An isoleucine gives this site its character: a greasy side chain exposed on a helix, with serines and lysines for neighbors. Around it lie a short polar strand, a glycine at a turn and, further along the chain, a lone leucine in a loop. The target is an HTH crp-type domain-containing protein from Actinomycetota, and domains of this family typically bind DNA. The binder is an 89-residue minibinder that meets the site with four strands and the loops between them. Structures and binding outcomes here are all computed, read from a prediction model's scoring of the interface; none is measured.

Target sequence: MSRLKSTDIALADTMFLDVTGRTAKRLLEMAGESDEFQLPITQEELAGMIGASRERVNKSISSFIKLGWLSQSGEKYIILDRKQLEIRST

Starting binder sequence: RALTPGLAPDGTMTFVMPESPEAIRTAREIARELGPRWALQFVRPRGGRIAVLFIPEDGDPDEPPSEEVRRLHRRVARRFERVARRLAA

A model of the two together, with the target as the first chain:
Amino acid sequence: MSRLKSTDIALADTMFLDVTGRTAKRLLEMAGESDEFQLPITQEELAGMIGASRERVNKSISSFIKLGWLSQSGEKYIILDRKQLEIRST
Amino acid sequence: RALTPGLAPDGTMTFVMPESPEAIRTAREIARELGPRWALQFVRPRGGRIAVLFIPEDGDPDEPPSEEVRRLHRRVARRFERVARRLAA
């Protein structure tokens, strides 16, 4: 059943992805196919969806920026290396 | 418009613009001026662009960038803005 499969995918994310991996996955979901996007939610709401503190999510985002995978300009994000983010999210 | 400047919580500065030899030369000049406590990195996102990163050795994502770093970010952005505008014309 599709609801059960969606629940199993969410549980699998928690079991197999650390906070940083879940952060990458959520950013990719919110970006869709666009390389430039703004979060449609607050950073606190994002942290809640990921299941981590805002500080831990910020550290994950900062690591992506330092690696050159992502850029942040105010509330705008630019994906610089989508492939690396995708790898990190699996 | 042709330049998107970014400043991460750890002080990493990012400048996304159309790729050109002048952008690369300017980035290297700025890296020499900033000194060895800043690493220079290039990334090439889609669309013929280059992202220039200046990464501070001692950045702390839990502390907001200082006013000195914010001023530096603006100064560097002005230098790249001139480069990006020449290419957009």
């Amino acid at each position: 059943m599709s609801r059960l499969k969606s629940t199993d995918i969410a549980l699998a994310d928690t079991m197999f992805l650390d906070v940083t991996g879940r952060t990458a996955k959520r950013l990719l979901e919110m970006a869709g196919e666009s390389d430039e996007f703004q979060l449609p939610i607050t950073q606190e709401e994002l942290a809640g969806m990921i299941g981590a503190s805002r500080e831990r999510v910020n550290k994950s985002i900062s690591s992506f920026i330092k690696l050159g995978w992502l850029s942040q300009s105010g509330e705008k994000y630019i994906i610089l290396d989508r492939k690396q983010l995708e790898i990190r999210s699996t | 418009r042709a330049l998107t400047p970014g400043l991460a919580p750890d002080g990493t500065m990012t400048f996304v613009m159309p790729e050109s030899p002048e952008a690369i030369r300017t980035a290297r000049e700025i890296a020499r001026e900033l000194g060895p406590r800043w690493a220079l990195q290039f990334v090439r996102p889609r669309g013929g662009r280059i992202a220039v990163l200046f990464i501070p050795e001692d950045g702390d994502p839990d502390e907001p960038p200082s006013e000195e770093v914010r001023r530096l970010h603006r100064r560097v952005a002005r230098r790249f803005e001139r480069v990006a505008r020449r290419l957009a014309a």

In the starting model, the binder's Ala8 and Thr12 cover the target's Ile65, while Val43, Pro45 and Ala51 gather around the target's Leu80. Charge pairs frame this core: binder Asp10 with target Lys66, binder Arg46 with target Asp35, and binder Asp62 with target Lys59. This design is the first running best.

## Mutant 1: Leu7→Val

The mutation shortens a side chain on the binder's first strand. It is predicted to diminish binding, so the running best stays as it is. Leu7 pairs backbone to backbone with the target's Gln72. The model finds no reliable placement for Val7, so its contacts cannot be read. Valine has a backbone that could form the same bond, and the contacts leave the drop unexplained.

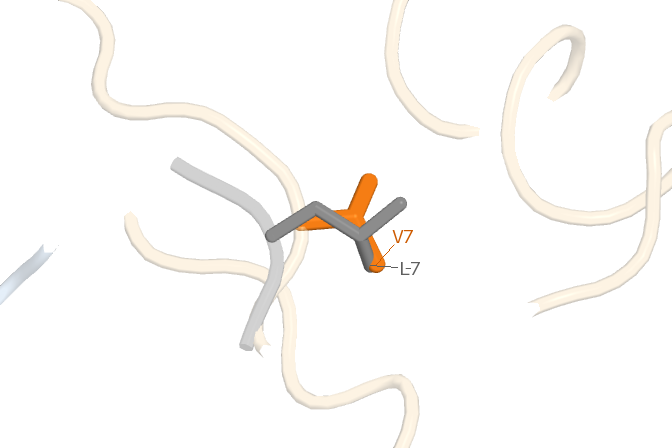
Leu7→Val in close-up, with the old side chain gray, the new one orange and the target's residues blue, though none is close enough to be drawn. The close-ups each come from a single predicted structure, whose polar contacts are dashed; some don't hold up in repeat predictions, and the text doesn't count them.

## Mutant 2: Ala51→Phe with Asp62→Gln

One mutation puts a large ring on strand 4; the other removes a charge from a loop. Computed binding goes down for the pair, and neither is kept. In the running best, Ala51 rests against the target's Leu80 and Asp62 forms a salt bridge with Lys59. The double mutant has no dependable pose. Phenylalanine may simply be too bulky for the space alanine fills, but the two mutations are not tested apart.

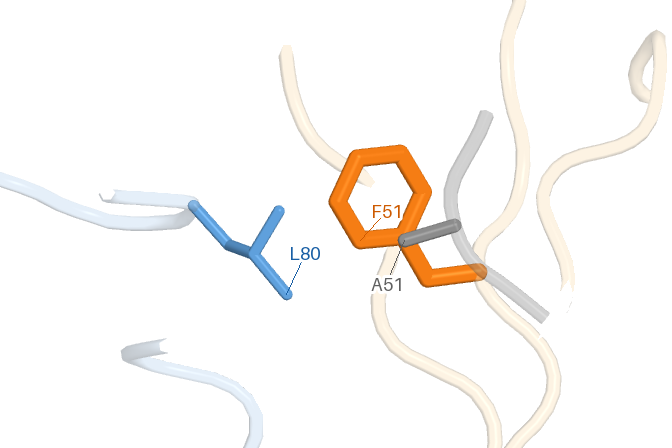
Ala51→Phe in close-up, with the target's Leu80.

## Mutant 3: Arg46→Lys

This mutation swaps one positive side chain for another in the loop after strand 3. Computed binding holds about level, and the running best keeps Arg46. Both residues form a salt bridge with the target's Asp35, which probably explains the small effect. Arg46 also sits near the target's Arg82, a like charge that is no longer flagged with lysine. Elsewhere, Pro61 gains contact with Asn58 and Lys59, Asp62 gains a hydrogen bond to Asn58, and Val43 loses Leu80.

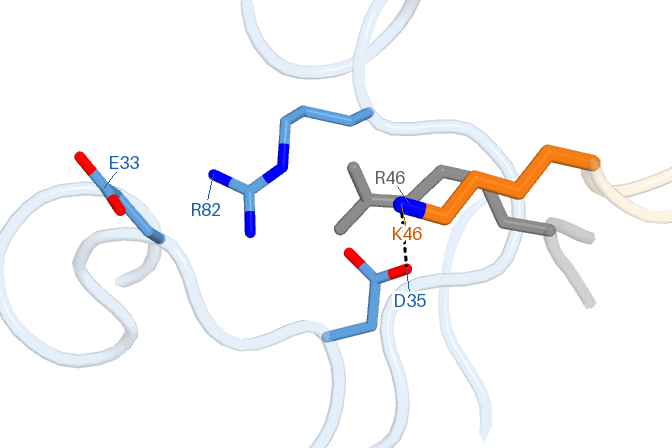
Arg46→Lys in close-up, with the target's Glu33, Asp35 and Arg82.

## Mutant 4: Ile55→Val

Here a strand 4 side chain loses one carbon. The mutation is expected to reduce affinity, and Ile55 stays. Ile55 lies against the target's Lys66, whose long side chain offers a nonpolar stretch as well as a charge. Valine, being smaller, may cover less of it, though the model gives Val55 no trustworthy position to confirm this.

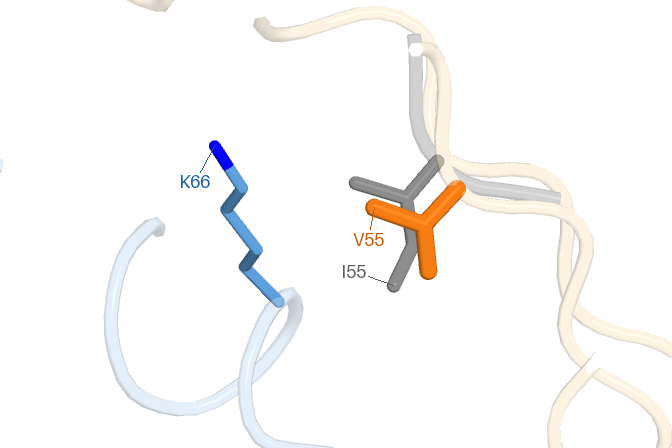
Ile55→Val in close-up, with the target's Lys66.

## Mutant 5: Arg44→Ala

The mutation trims a long, charged side chain at the end of strand 3 to a methyl group. It is predicted to diminish binding, and the running best is unchanged. Arg44 makes only a glancing contact with the target's Leu80, and Ala44 cannot be placed with confidence. So slight a contact does not account for the loss.

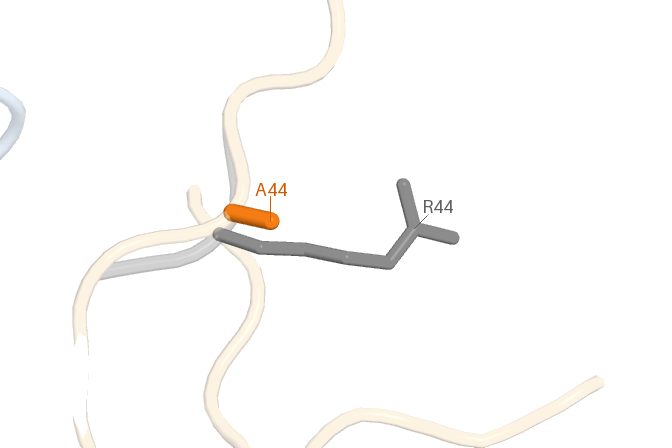
Arg44→Ala in close-up, with no target residue close enough to be drawn.

## Mutant 6: Pro61→Thr with Asp62→Tyr

Two neighbors in the loop after strand 4 change together. Computed binding goes down, and both original residues remain. Pro61 touches the target's Ser62, and Asp62 pairs with Lys59. Tyrosine carries no negative charge to keep that salt bridge, which may contribute. Without a settled pose or separate tests, the loss cannot be assigned to either mutation.

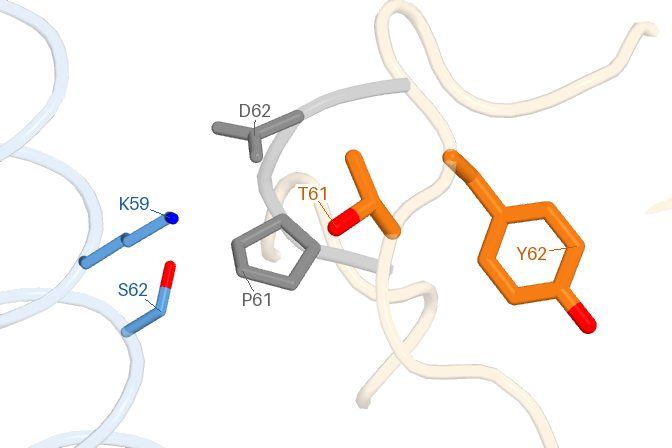
Pro61→Thr and Asp62→Tyr in close-up, laid onto the earlier design's pose, with the target's Lys59 and Ser62.

## Mutant 7: Ala8→Trp

The smallest side chain facing the target's isoleucine becomes the largest available. The mutation is expected to reduce affinity, and Ala8 is retained. Ala8 fits against Ile65. Tryptophan is aromatic and could in principle suit a greasy neighbor, but its bulk probably does not fit here. The model proposes no firm arrangement for it.

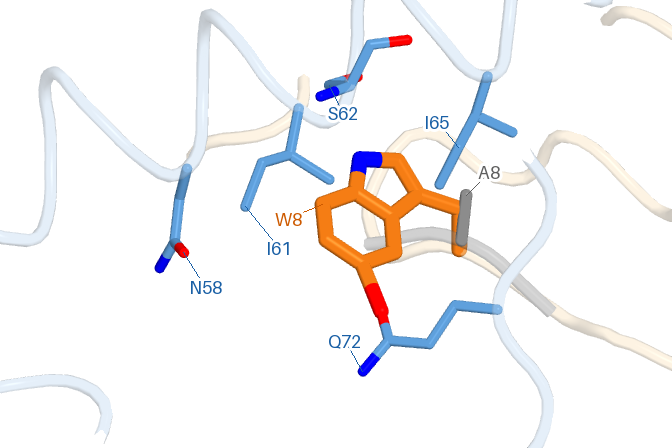
Ala8→Trp in close-up, with the target's Asn58, Ile61, Ser62, Ile65 and Gln72.

## Mutant 8: Leu53→Asp with Asp62→Ser

One mutation places a charge on strand 4, and the other takes one from the loop beyond it. Together they are predicted to diminish binding, and the running best stands. Leu53 lightly touches the target's Ile65, Lys66 and Gly68, while Asp62 bridges to Lys59. A charged aspartate is a poor match for Ile65, which may matter, but the pose is uncertain and the shares of the two mutations stay unknown.

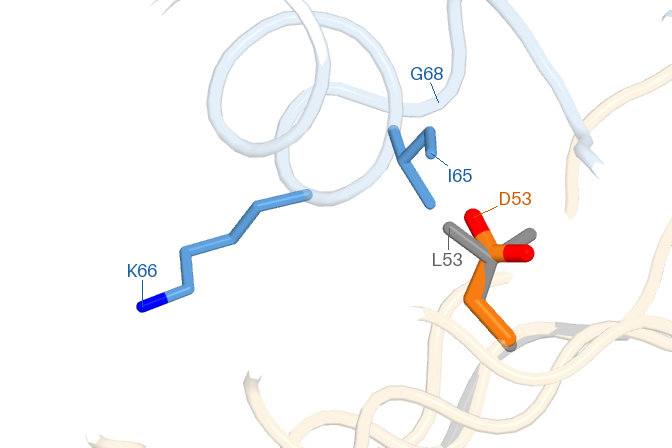
Leu53→Asp in close-up, laid onto the earlier design's pose, with the target's Ile65, Lys66 and Gly68.

## Mutant 9: Val43→Leu with Arg44→Phe

Two adjacent residues at the end of strand 3 become larger or greasier. Computed binding goes down, and neither mutation is carried forward. Val43 lies against the target's Gly68 and Leu80, and Arg44 grazes Leu80. Added bulk may crowd this spot, but the double mutant lacks a reliable pose and does not show which mutation costs more.

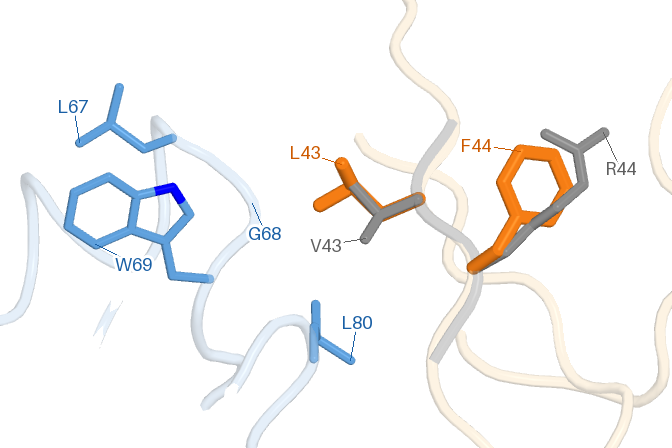
Val43→Leu and Arg44→Phe in close-up, laid onto the earlier design's pose, with the target's Leu67, Gly68, Trp69 and Leu80.

## Mutant 10: Pro5→Ile

The mutation replaces a proline near the start of strand 1. Predicted affinity barely moves, and Pro5 stays in the running best. Pro5 makes a hydrogen bond through its backbone to the target's Ser73; Ile5 only brushes that serine. Meanwhile Thr14 gains a hydrogen bond to Ser71, which may offset the loss.

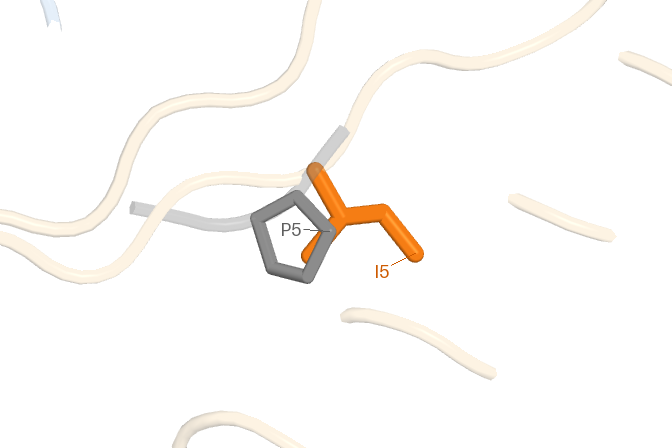
Pro5→Ile in close-up, with no target residue close enough to be drawn.

## Mutant 11: Gly6→Ala

This mutation adds a single methyl group on strand 1. It is predicted to boost binding by a large margin, and Ala6 enters the running best. Gly6 lightly touches the target's Gln72 and Ser73, and Ala6 adds only a light touch on Ser71. Further away, Asp10 now packs against Ser62 and Pro61 against Asn58 and Lys59, while Val43 gives up Leu80. These shifts may help, but the direct contacts are too slight to explain so large a gain.

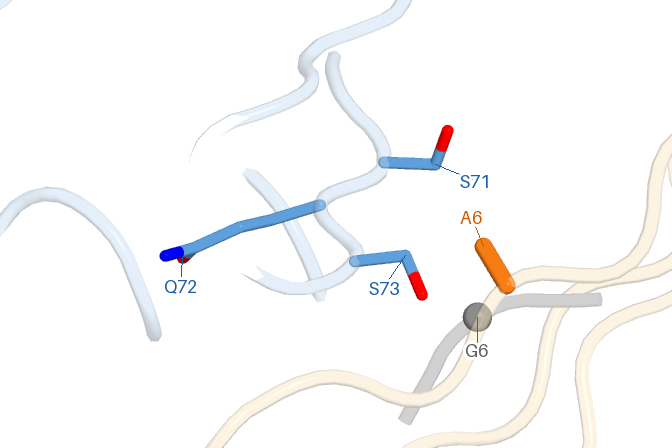
Gly6→Ala in close-up, with the target's Ser71, Gln72 and Ser73.

## Mutant 12: Leu53→Ala

Leu53 is tested alone this time, cut back to a methyl group. Computed binding goes down sharply, and leucine stays. Leu53 makes light contact with the target's Ile65, Lys66 and Gly68; Ala53 holds no steady contact at all. The likely reason is lost nonpolar surface beside Ile65. Asp10 also loses its packing on Ser62, and Arg1 comes near the like-charged Lys76.

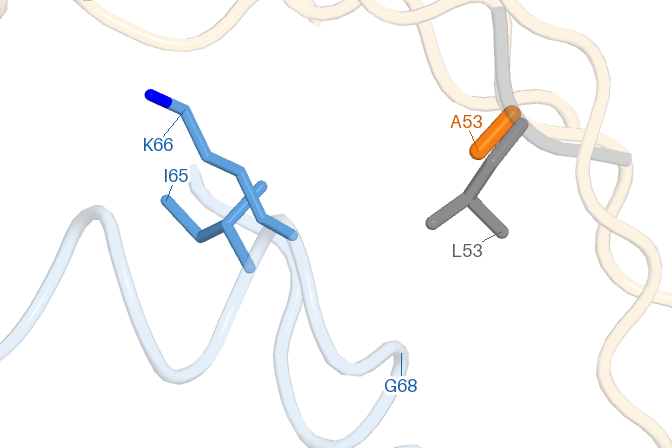
Leu53→Ala in close-up, with the target's Ile65, Lys66 and Gly68.

## Mutant 13: Asp60→Met

A negative loop residue becomes a neutral, greasy one. The mutation is expected to reduce affinity severely, and Asp60 is kept. In the running best Asp60 forms a salt bridge with the target's Lys59, whereas Met60 has no steady partner. The lost charge pair is the probable cause. Val43 recovers its contact with Leu80, but Asp10 loses its packing on Ser62.

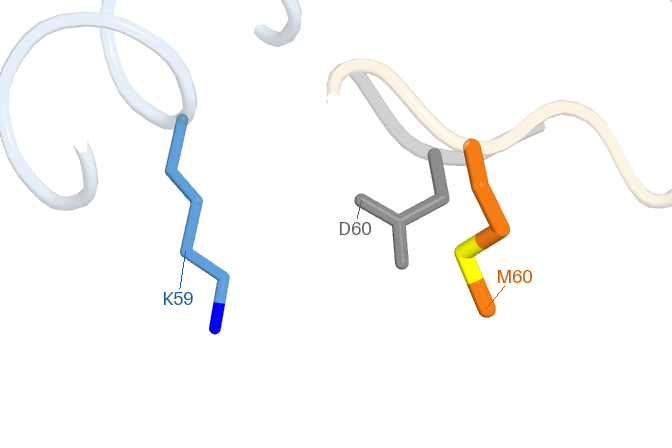
Asp60→Met in close-up, with the target's Lys59.

## Mutant 14: Arg46→Phe

Position 46 returns, now with an aromatic ring in place of the positive charge. Predicted affinity falls steeply, and Arg46 remains. Its salt bridge with the target's Asp35 shrinks to a glancing touch from Phe46. Taken with the near-neutral lysine mutant, this suggests that positive charge is what matters here.

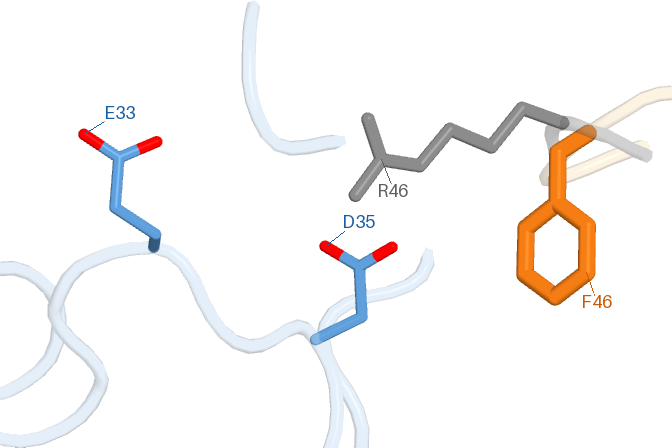
Arg46→Phe in close-up, with the target's Glu33 and Asp35.

## Mutant 15: Asp10→Asn

The mutation keeps the side chain's size and removes its charge. It is predicted to boost binding, and Asn10 joins Ala6 in the running best. Asp10 hydrogen-bonds to the target's Ser62 and packs on Ser62 and Lys66. Asn10 keeps the bond and packing at Ser62 and adds a hydrogen bond to that serine's backbone, though it leaves Lys66. The extra bond may outweigh the lost attraction to lysine. Val43 also regains Leu80.

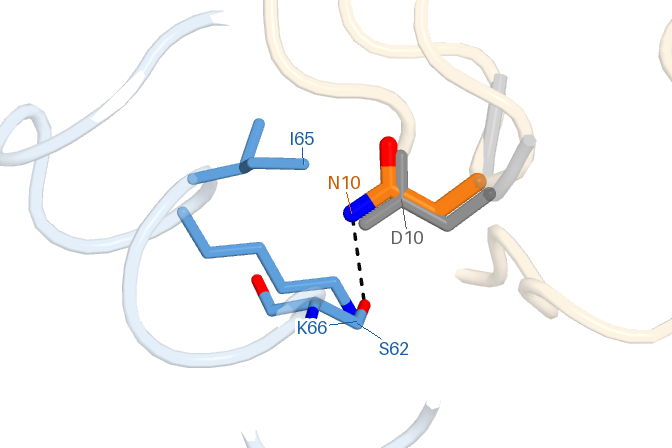
Asp10→Asn in close-up, with the target's Ser62, Ile65 and Lys66.

## Mutant 16: Arg1→Pro

The binder's first residue changes from charged to rigid and neutral. Computed binding stays essentially flat, and Arg1 is retained. Neither residue holds a steady contact with the target, which fits the lack of effect.

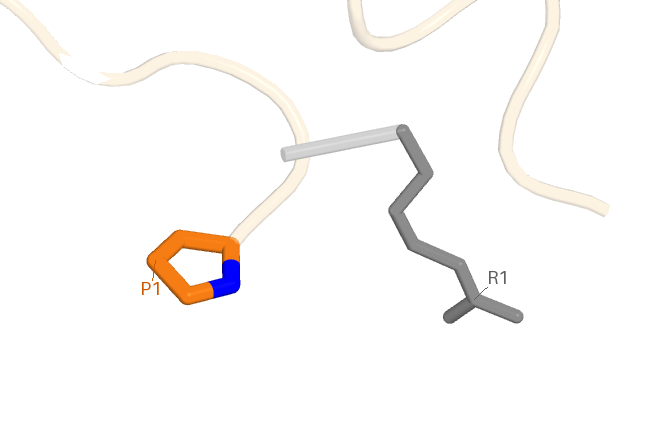
Arg1→Pro in close-up, with the old binder laid onto the new pose and no target residue close enough to be drawn.

## Mutant 17: Gln41→Arg with Asp62→Asn

One mutation lengthens and charges a strand 3 side chain; the other neutralizes the loop residue at 62. Computed binding goes up, and both are carried forward. Gln41 hydrogen-bonds to the backbone of the target's Leu67; Arg41 bonds instead to the backbone of Lys66 and packs on Leu67. Asp62 by now lies near the like-charged Glu55, while Asn62 packs on Glu55 and hydrogen-bonds to Asn58. Relief of that repulsion may help, but the two mutations are not separated. Val43 loses Leu80 again.

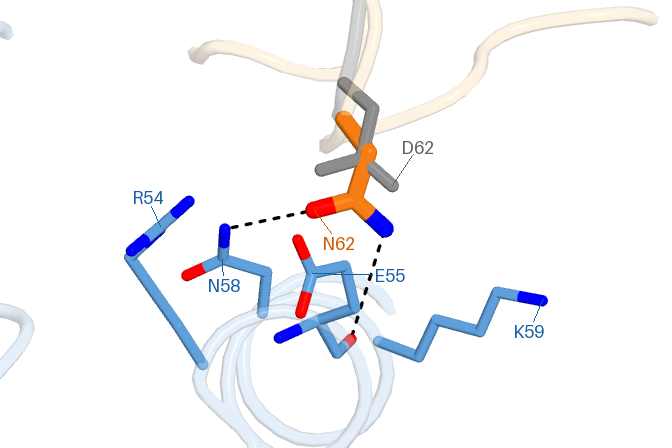
Asp62→Asn in close-up, with the target's Arg54, Glu55, Asn58 and Lys59.

## The final design

The last running best is the overall best. It carries Gly6→Ala, Asp10→Asn, Gln41→Arg and Asp62→Asn, and its predicted binding is far stronger than the starting design's.

Final binder sequence: RALTPALAPNGTMTFVMPESPEAIRTAREIARELGPRWALRFVRPRGGRIAVLFIPEDGDPNEPPSEEVRRLHRRVARRFERVARRLAA

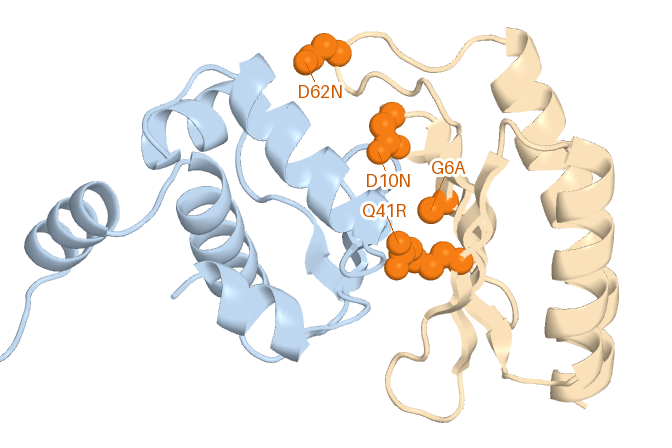
The whole final complex, with the target pale blue, the binder pale orange and the side chains that differ from the start shown as orange spheres.

## What this target wants from a binder

The predictions favor a compact, nonpolar center. Ala8 and Thr12 sit against the target's Ile65, and tryptophan at 8 fares worse. Position 53 favors leucine: alanine alone costs a great deal. Ile55 is favored over valine beside Lys66. Near Leu80, the final model keeps Pro45 and Ala51, and the larger residues tried at 43 and 51 lose ground, though only alongside other mutations.

Around that center, charge matters by position. A positive residue at 46 suits the target's Asp35, with lysine about as good as arginine and phenylalanine much worse. A negative residue at 60 suits Lys59. Both lessons come from tests on earlier running bests, and neither salt bridge is among the main contacts of the final model.

Negative charge is not favored everywhere near the lysines. At 10, neutral asparagine is predicted to beat aspartate by bonding with Ser62. At 62, asparagine does well beside Glu55 and Asn58, but only together with Arg41, while glutamine, tyrosine and serine there belong to pairs that lose on the starting design.

On strand 1, alanine is strongly favored over glycine at 6 and leucine over valine at 7, for reasons the contacts do not show. The same holds for arginine over alanine at 44. Positions 1 and 5 tolerate the changes tried. Overall, the predictions advise against oversized side chains over Ile65, trimming Leu53, and giving up the charges at 46 and 60.